# Fitting a helical minibinder to a bacterial NIPSNAP family protein

A surface that mixes charged and nonpolar groups poses a chemical problem: a binder must cover the nonpolar parts without leaving polar groups cut off from both water and a partner. The site considered here, on a bacterial NIPSNAP family protein, set arginines and glutamines beside tryptophan and small residues such as alanine and glycine.

Target sequence: MLKWKVAAILGVAFGLAGTMWGYAQQRQAPRFYELRTYTASPDRMDKLLARFRNHTTKLFEKHGMTNIGYWTAANGENADRTLIYIMAYPSREAREASWKAFGADPVWQKVAADSQADGVRLAEKVESRYMVPTDFSPMK

Starting 80-residue minibinder: RTILEAARDRLEKAQRAFEANRGDREAVEAAMKEVKALEGVLEDAEWDGFAEDDPALARSLKRSMAQFHRDVERELERLR

Computed backbone of the complex, before any changes:
């Protein structure tokens, strides 16, 4: 009587461990990505790039946003005024929290205002696209 | 303090400086540069999604900036 009850308990424990391992594997979501495209105002591309180089990229990392890469356009309309970059976040919810913290950072608030203190905007257009990796992406 | 709240405080400071210095062309020209910079900050905030965090403030700022811009334009024209 006792021996078969012990065997049943061990079998159930093994099955539960297997299902918990499967749930742990299923819980890991891919990272959340954002493609951002800036069109600089005329004669402002160098200032826009300098703001990113000297301030914005560091402030992104400070607030839990991962810099994936930064590009200028190699073709298309306004290529000489086009900055393209990709950010990664642990999740969409994390992206919202990070951007909110970034916007509330007094260092960023001062940089954003000072860089446009001559009355000319650095970017005339900003576009954003959210992305999730496919199963064949090397980066997840 | 959010980026919208910071923009509000800076707009209020610019409005006070403008009212205190009406008739001074250099001061009114500085007010024009300031309101254009603040309009840029608000538009960047809209693109970055901050307007959705406080939509009432974003709408209020947009109206106040537009009115201040018109007031500064009118004063520049008067001083022409």

All structures and changes in binding were predicted, with none measured by experiment. Each candidate was made from, and compared with, the best design so far, called the reference.

## 1. R10M

Arg10, in the binder's first helix, rested against target Ala113. The R10M variant's affinity was estimated to be lower than that of the reference. It could not be placed reliably on the target, so the cause was uncertain. Methionine retained much of arginine's length, suggesting that the charged end mattered.

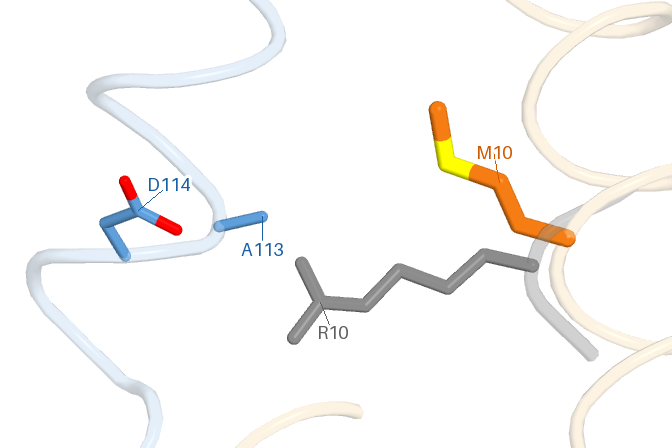
R10M laid onto the earlier design's pose, with the old side chain gray, the new one orange, and target Ala113 and Asp114 blue. The close-ups each come from a single predicted structure, whose polar contacts are dashed; a bond that most other predictions lack is treated as absent in the text.

## 2. A6L

Ala6, a turn earlier in the same helix, only grazed target Gln109. Judged against the reference, A6L conferred greatly diminished predicted binding. No dependable binding arrangement emerged. Leucine's branched side chain may have been the wrong shape for the space beside Gln109.

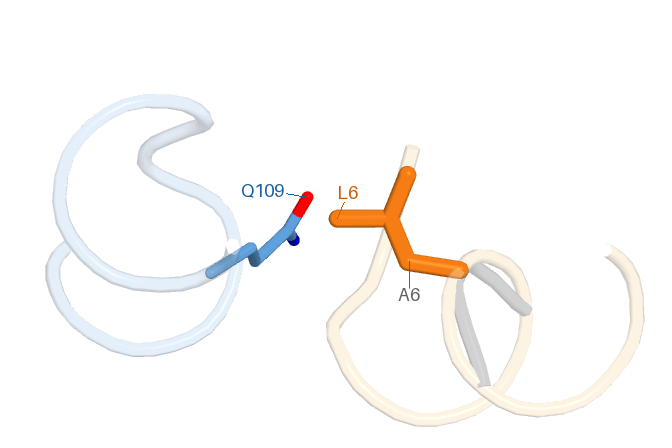
A6L laid onto the earlier design's pose, beside target Gln109.

## 3. A6W

The same alanine, with its slight contact to target Gln109, next became tryptophan. In mutant A6W, predicted binding was greatly enhanced, and this candidate became the reference.

Trp6 lay against target Gln109 and Ala113, and the binder shifted. Binder Asp44 gained contact with target Trp108, while Glu43 lost its salt bridge to target Arg121 and Trp47 left target Glu124 and Lys125. The broad, flat indole ring probably covered the target helix in a way that neither alanine nor leucine could.

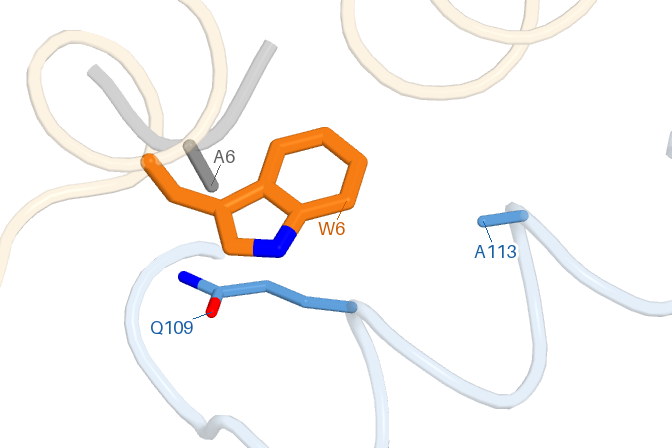
A6W with target Gln109 and Ala113.

## 4. A45G

Consider A45G, which removed from the binder's second helix a methyl group at the fringe of target Trp99, Gly103 and Trp108. It tended to worsen predicted binding. Gly45 held no steady contact, binder Asp44 parted from target Trp108, and binder Phe50 from target Lys100. Glycine's flexibility may have loosened the helix and its neighboring contacts.

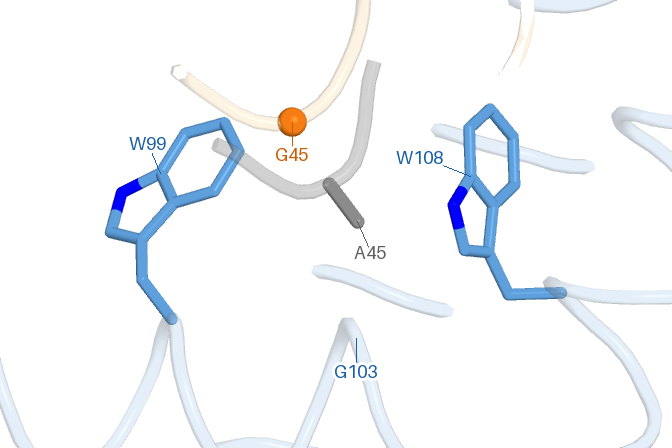
A45G with target Trp99, Gly103 and Trp108.

## 5. K36H

Lys36, in the binder's second helix, lay against Gly119 in a target loop. The K36H variant's affinity was estimated to be close to that of the reference, which was retained. Histidine made the same contact, so this position apparently did not require lysine's length or full charge.

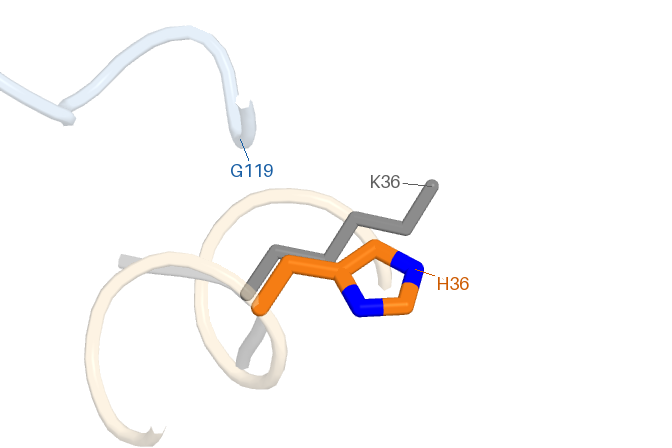
K36H with target Gly119.

## 6. V41D

Binder Val41, also in the second helix, nestled against target Ala112 and Ala113. Judged against the reference, V41D conferred much weaker predicted binding, and the binder's placement became uncertain. The alanine methyl groups offered a carboxylate no partner, so stripping water from it was probably costly.

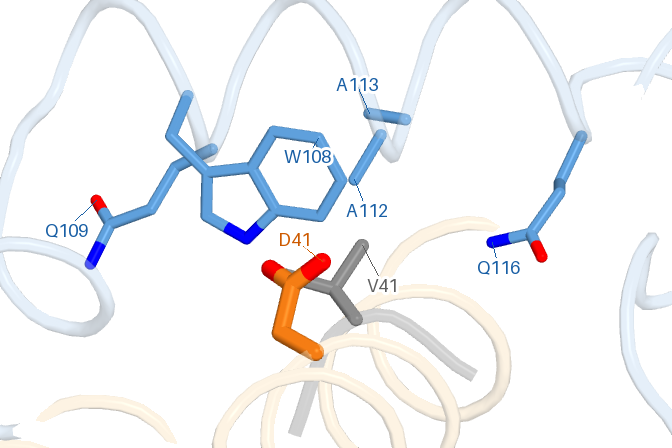
V41D with target Trp108, Gln109, Ala112, Ala113 and Gln116.

## 7. D53F

Asp53, in a binder loop, leaned on target Lys100 and formed a salt bridge with it. In mutant D53F, predicted binding was diminished. Phenylalanine merely brushed target Glu96, and contacts elsewhere were reshuffled. The mutation seemed to trade a charge pair for a ring with little to cover.

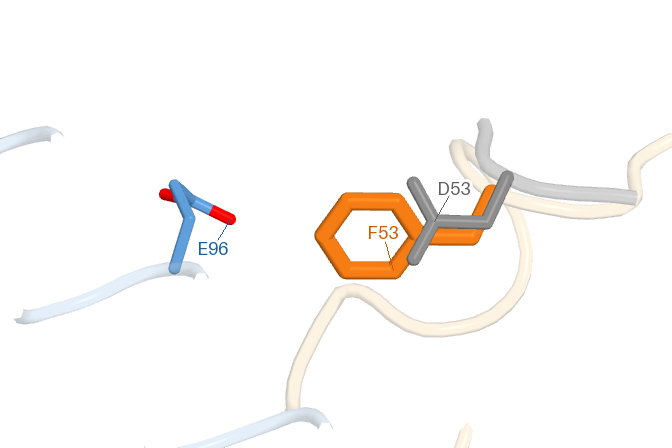
D53F near target Glu96, with the old binder laid onto the new pose.

## 8. R10L

Consider R10L, at a first-helix arginine that now only skimmed target Ala113. It worsened predicted binding sharply and left no trustworthy model of the complex. So faint a contact did not explain the loss, although both nonpolar replacements pointed to some role for arginine's charge or polarity.

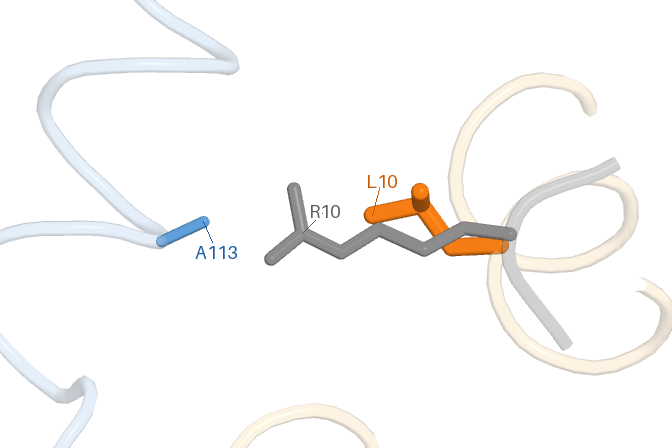
R10L with target Ala113.

## 9. D44E

Asp44, in the binder's second helix, formed a salt bridge with target Arg51, touched Trp108 and hydrogen-bonded to Gln116. The D44E variant's affinity was estimated to be far higher than that of the reference, and A6W+D44E was carried forward.

Glu44 kept the salt bridge, though not the other contacts in this model. Binder Arg1 gained a backbone hydrogen bond to target Gln109, and binder Trp47 gained packing against target Ala123 and Glu124. Binder Glu46 lost both a salt bridge to target Arg36 and an unfavorable approach to target Glu34. The extra methylene may have let the charge reach Arg51 while the helix settled more comfortably.

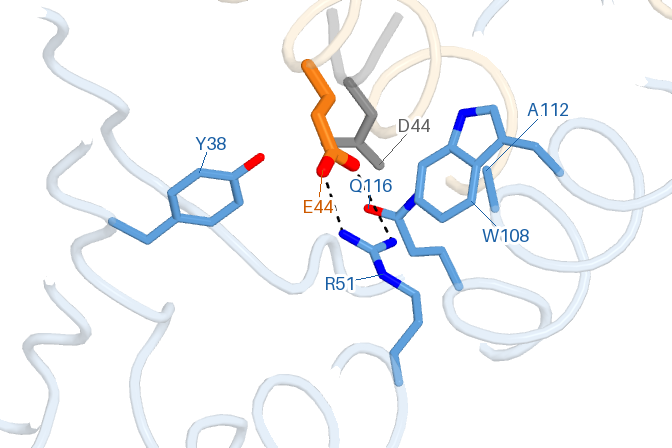
D44E with target Tyr38, Arg51, Trp108, Ala112 and Gln116.

## 10. D48Q

Asp48, late in the binder's second helix, formed a salt bridge with target Arg36 and rested on Trp99. Judged against the reference, D48Q conferred diminished predicted binding. Glutamine still touched Trp99 and hydrogen-bonded to target Tyr38, as did binder Glu44. These bonds apparently did not repay the lost charge pair.

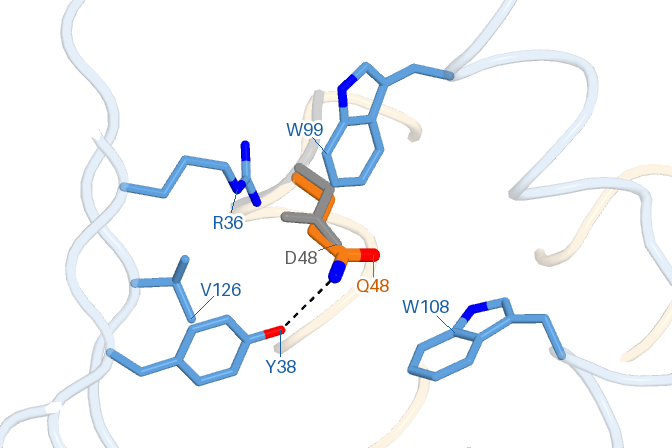
D48Q with target Arg36, Tyr38, Trp99, Trp108 and Val126.

## 11. D48M

Methionine next replaced the same aspartate beside target Arg36 and Trp99. In mutant D48M, predicted binding was reduced. Met48 reached into the target's aromatic cluster of Trp99, Phe102 and Trp108, but the salt bridge was gone. Together, the neutral replacements suggested that negative charge was worth more here than added packing or hydrogen bonding.

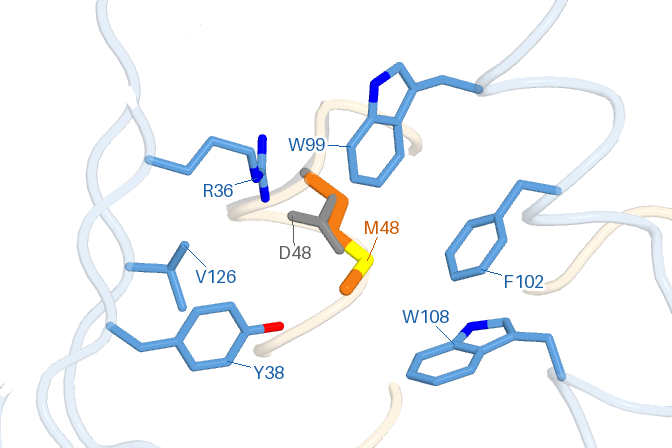
D48M with target Arg36, Tyr38, Trp99, Phe102, Trp108 and Val126.

## 12. V41N

Consider V41N, which put a neutral amide where binder valine met target Ala112 and Ala113. It worsened predicted binding severely, and no reliable pose was found. Since aspartate had fared similarly, charge alone was unlikely to be the problem. The patch appeared to need a nonpolar partner.

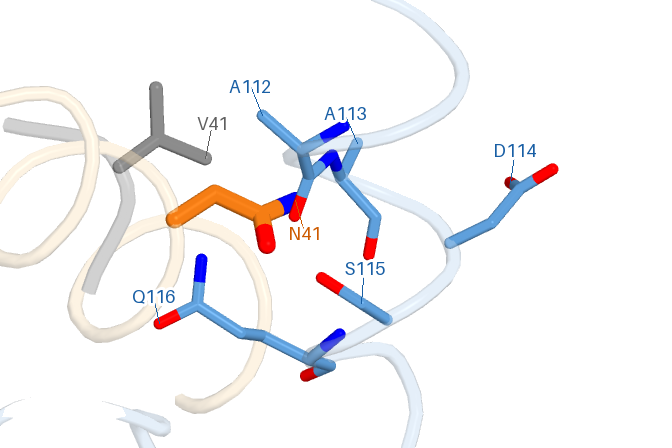
V41N laid onto the earlier design's pose, with target residues Ala112 through Gln116.

## 13. I3V

Ile3, early in the binder's first helix, contacted target Gly103 and Gln109. The I3V variant's affinity was estimated to be far lower than that of the reference. Valine, shorter by one carbon, reached only Gly103. Binder Arg1 also lost its hydrogen bond to target Gln109, and binder Trp47 left target Ala123 and Glu124. Isoleucine's reach may therefore have helped to seat the whole binder.

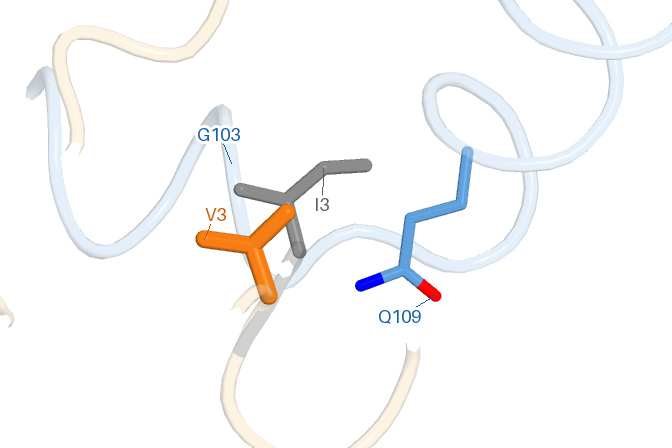
I3V with target Gly103 and Gln109.

## 14. E43S

Glu43, in the binder's second helix, formed a salt bridge with target loop residue Arg121 in the current reference. Judged against that reference, E43S conferred improved predicted binding and was carried forward. Serine hydrogen-bonded to the same arginine, with no contact changes elsewhere. The contacts alone did not explain the gain, though a short side chain may have cost less to immobilize.

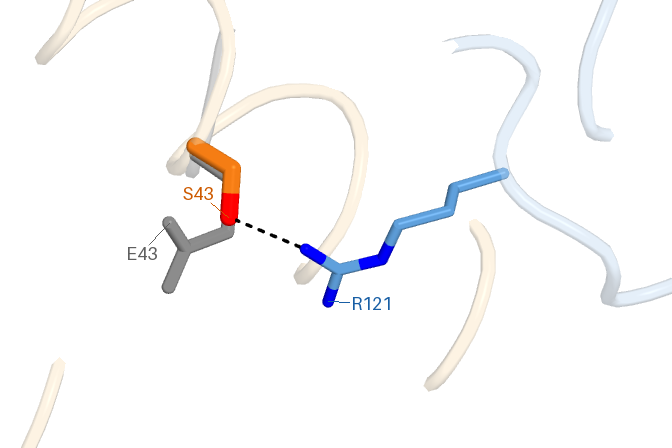
E43S with target Arg121.

## 15. G40T

Gly40, in the binder's second helix, made only glancing contact with target Gln116 and Arg121. In mutant G40T, predicted binding was greatly diminished. Threonine pressed against target Gln116, Gly119, Val120 and Arg121, but binder Lys33, Lys36 and Ala37 lost their respective contacts with target Asp118, Gly119 and Gln116. The added bulk probably wedged the helix away from the target loop.

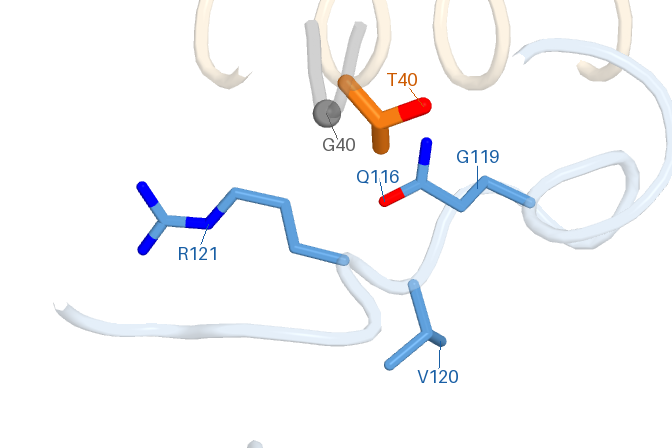
G40T with target Gln116, Gly119, Val120 and Arg121.

## 16. W6L

Consider W6L, which replaced the binder ring spanning target Gln109 and Ala113 with an aliphatic side chain. It worsened predicted binding greatly. As with the earlier leucine here, the complex could not be modelled with confidence, suggesting that hydrophobicity without the indole's shape was insufficient.

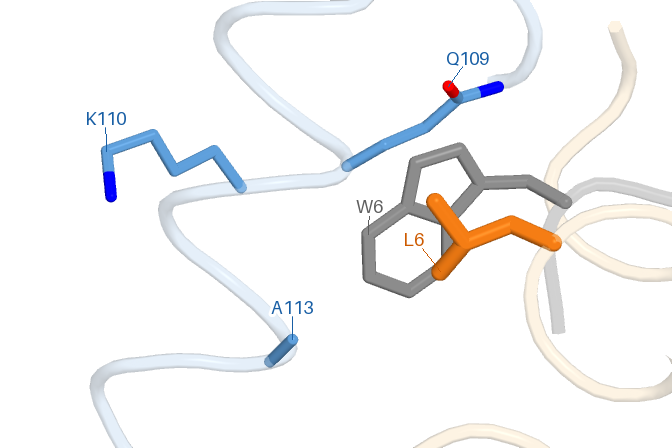
W6L with target Gln109, Lys110 and Ala113.

## 17. W6H

Histidine put a smaller aromatic ring where binder Trp6 covered target Gln109 and Ala113. The W6H variant's affinity was estimated to be far lower than that of the reference. His6 kept contact with Gln109 but not Ala113, so the ring probably had to be large enough to span both.

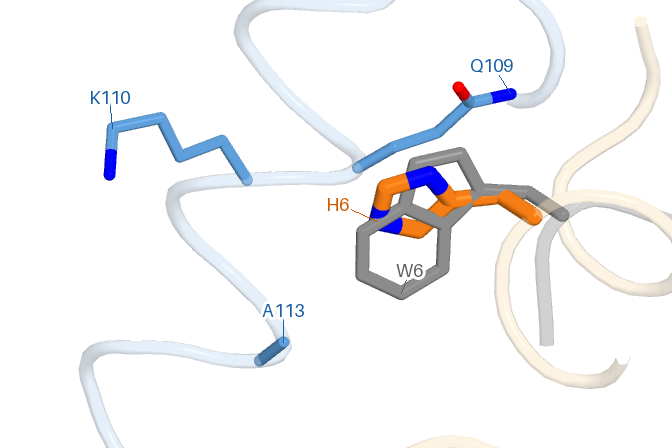
W6H with target Gln109, Lys110 and Ala113.

## The resulting design

The best design was A6W+E43S+D44E. Its interface was modelled with confidence, and its predicted binding was far better than that of the starting design.

Final sequence: RTILEWARDRLEKAQRAFEANRGDREAVEAAMKEVKALEGVLSEAEWDGFAEDDPALARSLKRSMAQFHRDVERELERLR

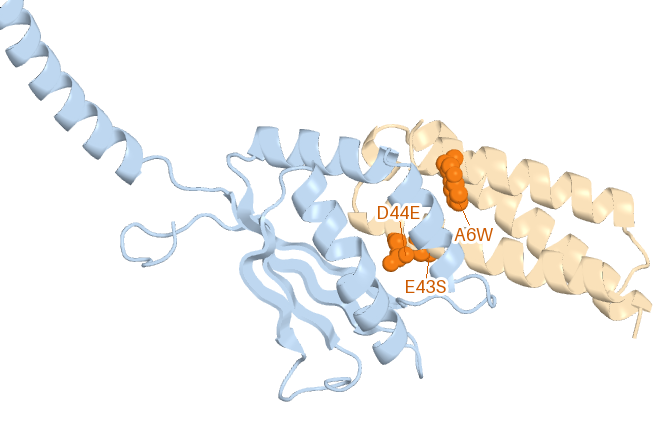
The whole final complex, with the target pale blue, the binder pale orange, and side chains that differ from the start as orange spheres.

## What this target wants from a binder

Along the target helix bearing Gln109, Ala112 and Ala113, the predictions favored closely fitted nonpolar binder side chains: isoleucine at position 3, a large aromatic ring at 6 and valine at 41. Opposite the target's arginines, they favored glutamate at 44 for Arg51, aspartate at 48 for Arg36, and a small hydrogen-bonding serine at 43 for Arg121. Binder Trp47 covered target Ala123 through Val126, and binder Phe50 covered target Trp99 and Gly103, although neither was varied.

The predictions disfavored smaller side chains at binder positions 3 and 6, polar ones at 41, threonine's bulk at 40 and glycine at 45. They also disfavored every neutral replacement tried for binder Arg10, Asp48 and Asp53, whereas position 36 tolerated histidine. New contacts gave no predicted benefit at positions 40 and 48, where they came at the cost of neighboring packing or a salt bridge.